Engineer: The target is a DNA alkylation repair protein from Anoxynatronum, or possibly one domain of it.
Target sequence: MGKKILRCTIVPAEISLPSDILEIADILLMDQDDLVRKGYGWMLKAASEAHQQEIHDYVMKRKTEMPRTSLRYAIEKMPKELKAAAMEK
Starting minibinder, 91 residues: SKEEKKEIKEIIREFIKDLFKAVEKGDEEEITKTKEDALKKLKKFKDPKIKLDALKEVFKEFLKEQKKKKKYTDDQLMEAFAMLLLVVLSN

In silico complex, binder last:
Amino acid sequence: MGKKILRCTIVPAEISLPSDILEIADILLMDQDDLVRKGYGWMLKAASEAHQQEIHDYVMKRKTEMPRTSLRYAIEKMPKELKAAAMEK
Amino acid sequence: SKEEKKEIKEIIREFIKDLFKAVEKGDEEEITKTKEDALKKLKKFKDPKIKLDALKEVFKEFLKEQKKKKKYTDDQLMEAFAMLLLVVLSN
């Protein structure tokens, strides 16, 4: 399997704006299920490849509510300064 | 409703089956078609909570099967789940 084919970072053609992704993240934010927490964290990570600033702003706004598991996934690919800011309590 | 959730679950099961088949073949056109078909079929269901519950149940069934087969890594399965969240919860 090629790396390109295994990457599920593809936003469907009908979802082109980070606002749609963040609306979904808000629906999932308070879910207690560990699978859900990991899933939307990974979703935000994927979105951050094209929309880093928007995802970082979202995380900064939600970091007191967001589970640490979700947060760590979401910022995984960001530069260390952005990570440090998001990790601050 | 219970009937609505059952219908959504069947759509998601078919989607997962077709998606992973296409991924195994390396068929990018079929991957795209499978996502588009799922989006189209799910468009009439407006309640994100029902769709999420259906997705959680189906994906947990799928994970149990995948643990026995050990065909995909945990990272690959989480990547798939993130994509499923996007497709299923999109309007």
What is the site like?

Analyst: It is largely helical and hydrophobic, including target L28, L35, W42 and M43, with acidic D31 and D33 in a loop. The binder meets it mainly through helices 3 and 4. All structures and binding outcomes here are computed, and none has been measured.

Engineer: What do binder mutations K35F and L52K do?

Analyst: K35 has no lasting contact, while L52 touches target L28. The modelled interface is essentially unchanged, so the starting design stays. F35 reaches target I10, V11 and P12, and K52 keeps L28 while adding a salt bridge to D31. Extra contacts alone need not bring a gain.

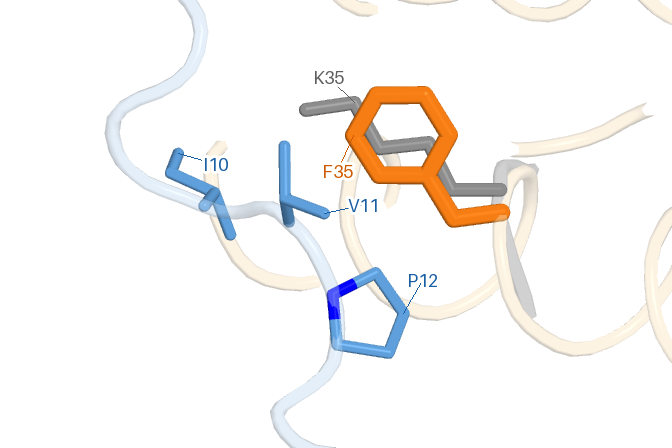
K35F beside target I10, V11 and P12, with the old side chain gray, the new one orange and target residues blue. Each close-up shows one of several predicted models, with close polar atoms joined by dashes; the discussion ignores those that don't recur across predictions.

Engineer: How about V23F with M78F?

Analyst: V23 rests on target I5, and M78 on L35, K38 and W42. The predicted effect is strongly negative. Both phenylalanines keep the same partners, so the contacts don't explain it; rigid rings may simply fit less well.

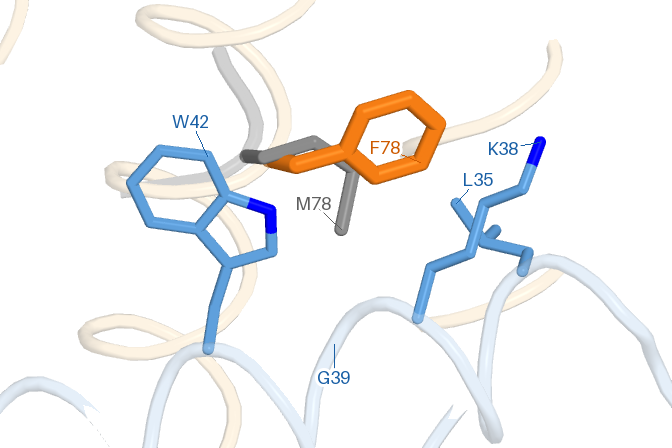
M78F with target L35, K38, G39 and W42.

Engineer: And M83F with L85W?

Analyst: M83 makes no consistent contact; L85 lies against target L28, G39 and Y40. The modelled interface deteriorates sharply. F83 finds target I10, W85 trades G39 and Y40 for I24, and the binder moves, losing contacts at its P48, L52 and D75. Tryptophan may be too bulky here.

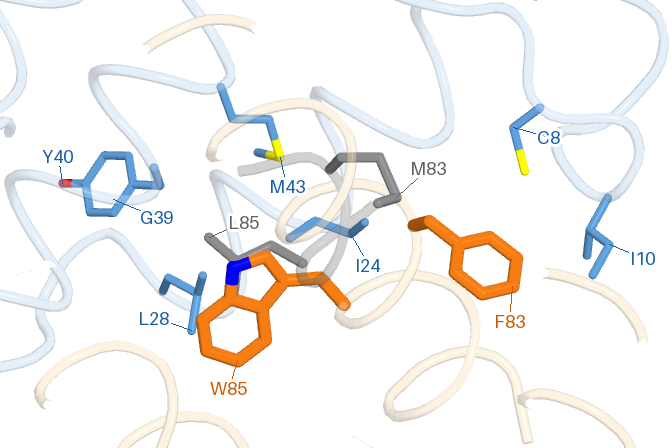
L85W and M83F near target I10, I24, L28, G39 and Y40.

Engineer: What happens with P48K and L52I?

Analyst: P48 touches target I27, and L52 touches L28. This candidate has a negative predicted effect. K48 keeps I27 and I52 meets both, but binder L89 loses target L28. Altered branching at 52 or removal of the proline could disturb the fit.

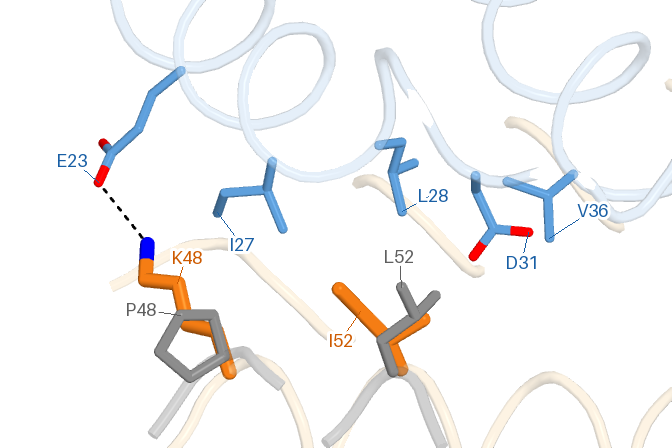
L52I and P48K alongside target I27 and L28.

Engineer: Suppose P48E is paired with L85I?

Analyst: P48 starts on target I27, and L85 on L28, G39 and Y40. The modelled interface deteriorates. E48 still meets I27, but I85 loses Y40. Isoleucine's shape may suit that space less well, though the lost proline could also matter.

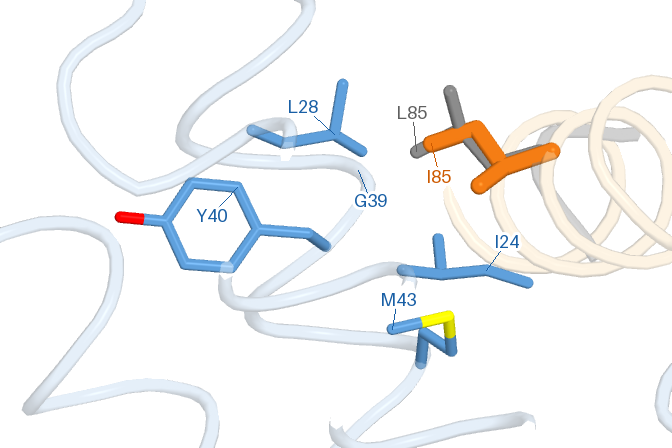
L85I with target L28, G39 and Y40.

Engineer: What about E28R and L85Y?

Analyst: Binder E28 only grazes target I5; L85 has its usual L28, G39 and Y40. The predicted effect is heavily negative. R28 brushes target C8 and A13. Y85 retains leucine's partners and hydrogen-bonds to the V36 backbone. The contacts offer no clear cause, though a ring beside G39 may be crowded.

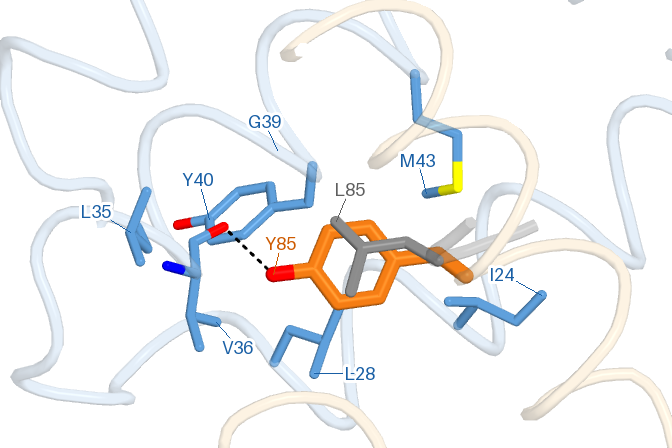
L85Y among target L28, V36, G39 and Y40.

Engineer: How do Y72N and E79D fare?

Analyst: Y72 has no regular partner, while E79 touches target L6, R7 and W42. The predicted effect is neutral, and neither mutation is kept. N72 stays unengaged; D79 loses R7 but hydrogen-bonds to W42, and binder M78 leaves target L35. Gains and losses may cancel.

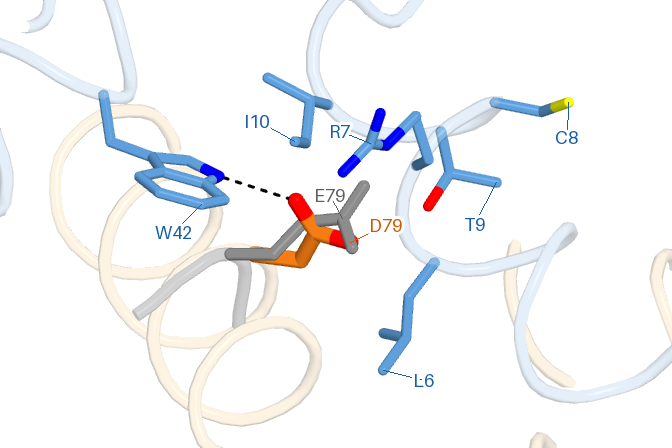
E79D near target L6, R7 and W42.

Engineer: And L85Y together with L86I?

Analyst: L85 contacts target L28, G39 and Y40; L86 contacts P12 and M43. The modelled interface deteriorates greatly. Y85 swaps Y40 for I24, and I86 only skims I10, I21 and I24. Both tyrosine candidates suggest that a ring fits poorly at 85, though neither isolates it.

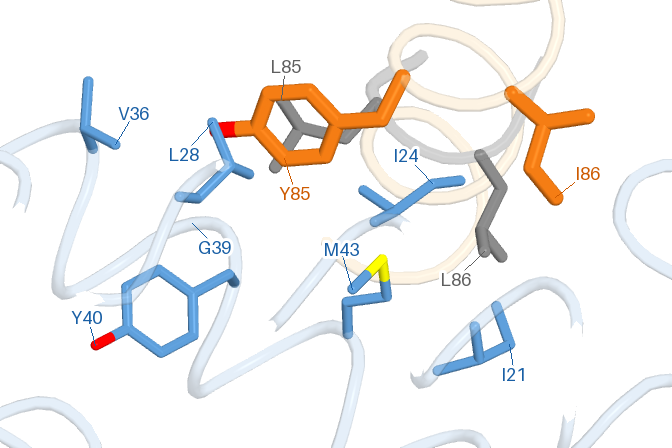
L85Y and L86I with target I21, I24, L28, G39 and M43.

Engineer: What about E79D with L86V?

Analyst: E79 lies against target L6, R7 and W42, and L86 against P12 and M43. The modelled interface improves, making this the best design so far. D79 touches target C8 and hydrogen-bonds to W42, while V86 meets I21 and M43. Compact valine may settle better between them. The earlier neutral candidate with E79D hints that valine matters, but the two may work together.

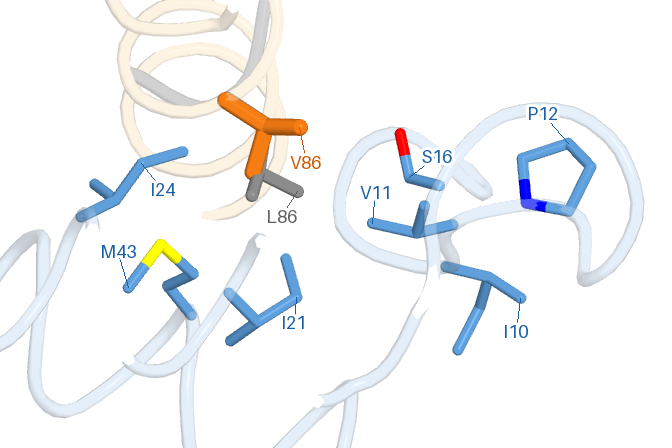
L86V near target P12, I21 and M43.

Engineer: On that background, what do T32N and E36R do?

Analyst: Neither helix 2 residue has a stable contact beforehand. The predicted effect is positive, so both join D79 and V86 in the best design so far. N32 grazes target I10, and R36 rests on P12. Binder L19 gains target L6, and binder E28 and I31 gain I5, which V23 loses. Arginine's long chain may help seat this helix, though the credit can't be divided.

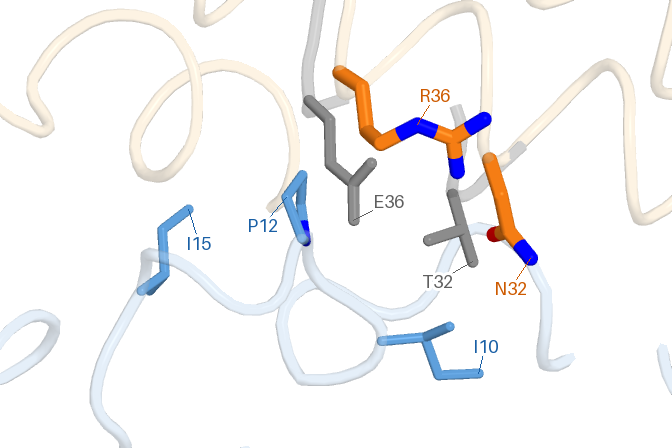
E36R and T32N beside target I10, P12 and I15.

Engineer: How does that design respond to L39S and L89G?

Analyst: L39 covers target P12, E14 and I15; L89 covers I24 and L28. The modelled interface deteriorates. S39 disengages and G89 merely brushes I24. Stripping away two hydrophobic side chains probably leaves both patches poorly covered.

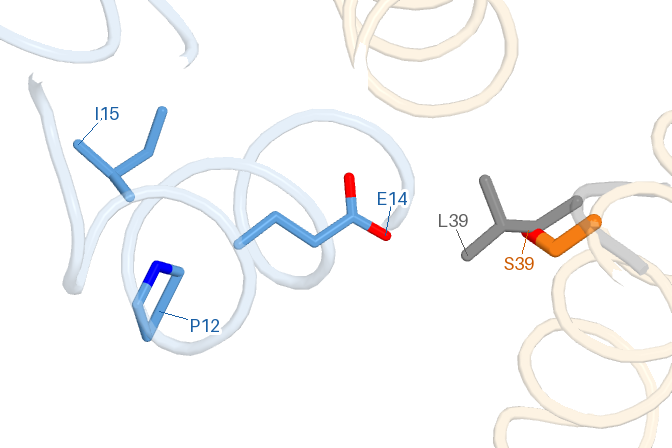
L39S with target P12, E14 and I15.

Engineer: And L52Y with L89F?

Analyst: Both leucines touch target L28, and L89 also touches I24. Here the predicted effect is strongly negative. Y52 adds target V36 and a hydrogen bond to D31, but F89 loses L28, and binder contacts with target I5 and L6 fall away. The rings may displace the binder's other helices.

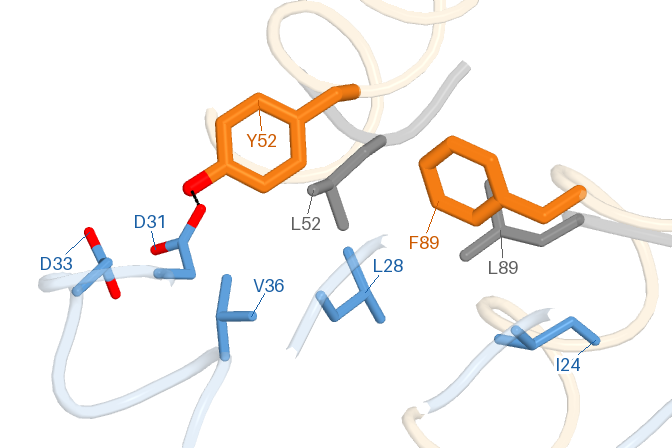
L52Y and L89F among target I24, L28, D31 and V36.

Engineer: What comes of D75I and L89V?

Analyst: D75 sits against target W42, and L89 against I24 and L28. The modelled interface deteriorates badly. I75 keeps W42, but V89 exchanges L28 for I27, and binder K35 loses its hydrogen bonds to the target backbone at I5 and I10. Valine may be too short to reach L28.

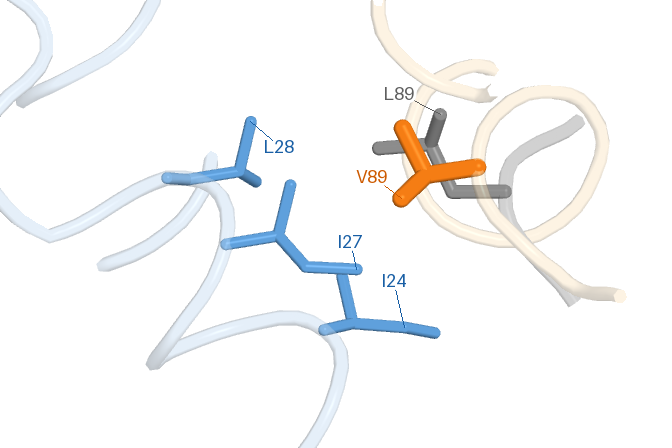
L89V near target I24, I27 and L28.

Engineer: What if L89V comes with D79E?

Analyst: D79 hydrogen-bonds to target W42, while L89 spans I24 and L28. The predicted effect is negative by a wide margin. E79 touches W42 without that bond, V89 again misses L28, and the binder repositions, breaking the same K35 bonds. The repetition casts suspicion on valine, though the restored glutamate may contribute.

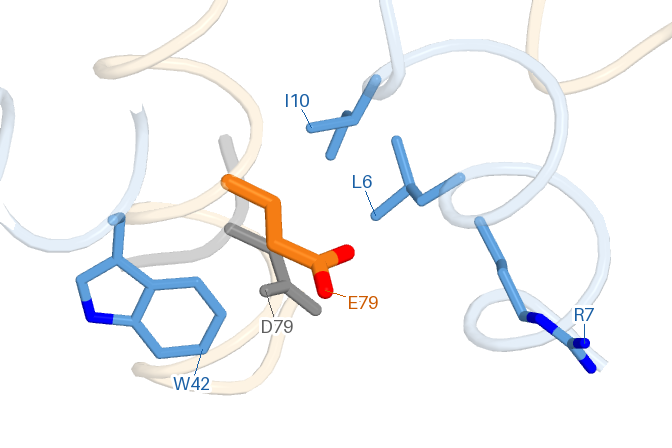
D79E with target L6, R7, I10 and W42.

Engineer: How about D75F and L89Y?

Analyst: D75 contacts target W42; L89 contacts I24 and L28. The modelled interface deteriorates severely. Both rings keep those partners and Y89 adds I27, but the binder shifts and helix 2 loses its hold on target I5. Added bulk is a plausible cause.

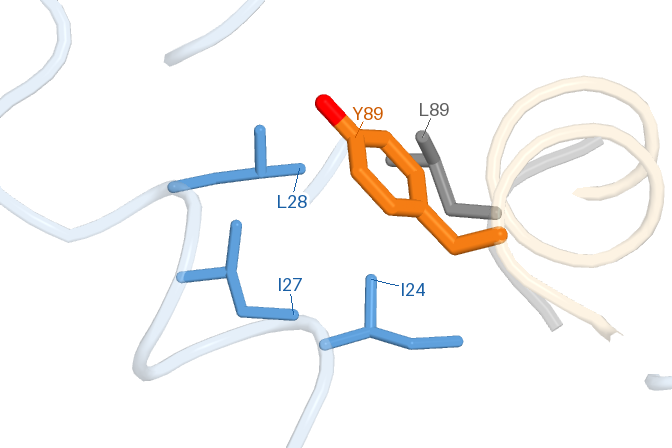
L89Y beside target I24, I27 and L28.

Engineer: And F20V with V86A?

Analyst: F20 rests on target L6, and V86 now nestles among C8, I15, I21, I24 and M43. The predicted effect is negative. V20 loses contact, and A86 touches its neighbours only lightly. The smaller side chains probably leave gaps.

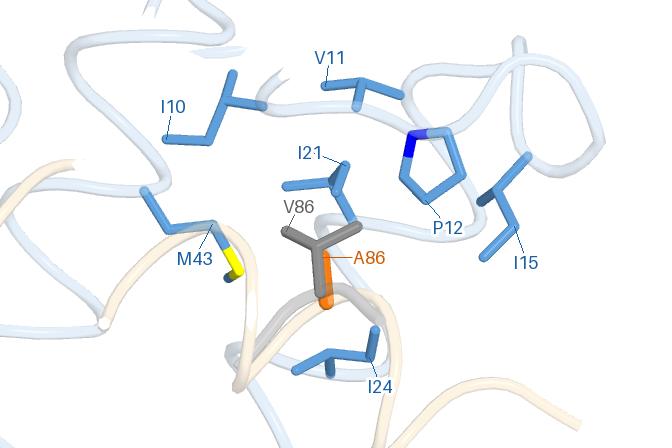
V86A among target I15, I21, I24 and M43.

Engineer: Which design comes out best overall?

Analyst: The one carrying T32N, E36R, E79D and L86V. Its modelled interface is confidently predicted and improves on the start.
Final sequence: SKEEKKEIKEIIREFIKDLFKAVEKGDEEEINKTKRDALKKLKKFKDPKIKLDALKEVFKEFLKEQKKKKKYTDDQLMDAFAMLLVVVLSN

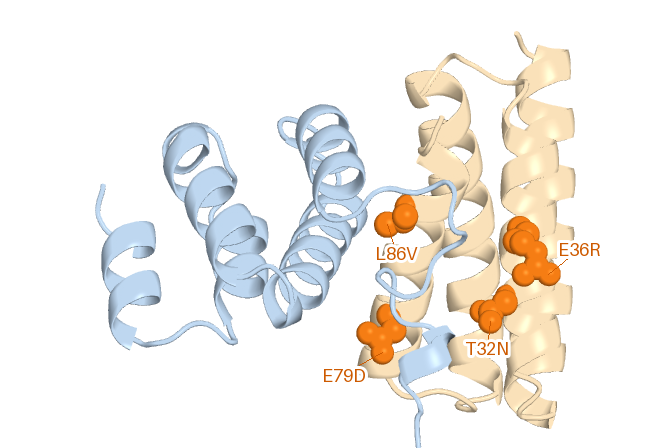
The whole final complex, with the target pale blue, the binder pale orange and side chains that differ from the start as orange spheres.

Engineer: So what does this target want from a binder?

Analyst: The predictions favor closely fitted aliphatic side chains on binder helix 4: leucine at 85 against target L28, G39 and Y40, valine at 86 near I21 and M43, and leucine at 89 across I24 and L28. Binder D79 hydrogen-bonds to target W42, with M78 alongside.

On helix 3, the favored design keeps P48 and L52 against target I27 and L28, with K56 and K60 forming salt bridges to D31 and D33. Binder F20 covers target L6, R36 and L39 cover P12, and K35 bonds to the target backbone.

The predictions argue against aromatic rings at binder 85 and 89, and against shrinking the hydrophobic residues at 20, 39 and 89 or going smaller than valine at 86. All mutations come in pairs, so these single-position preferences remain inferences.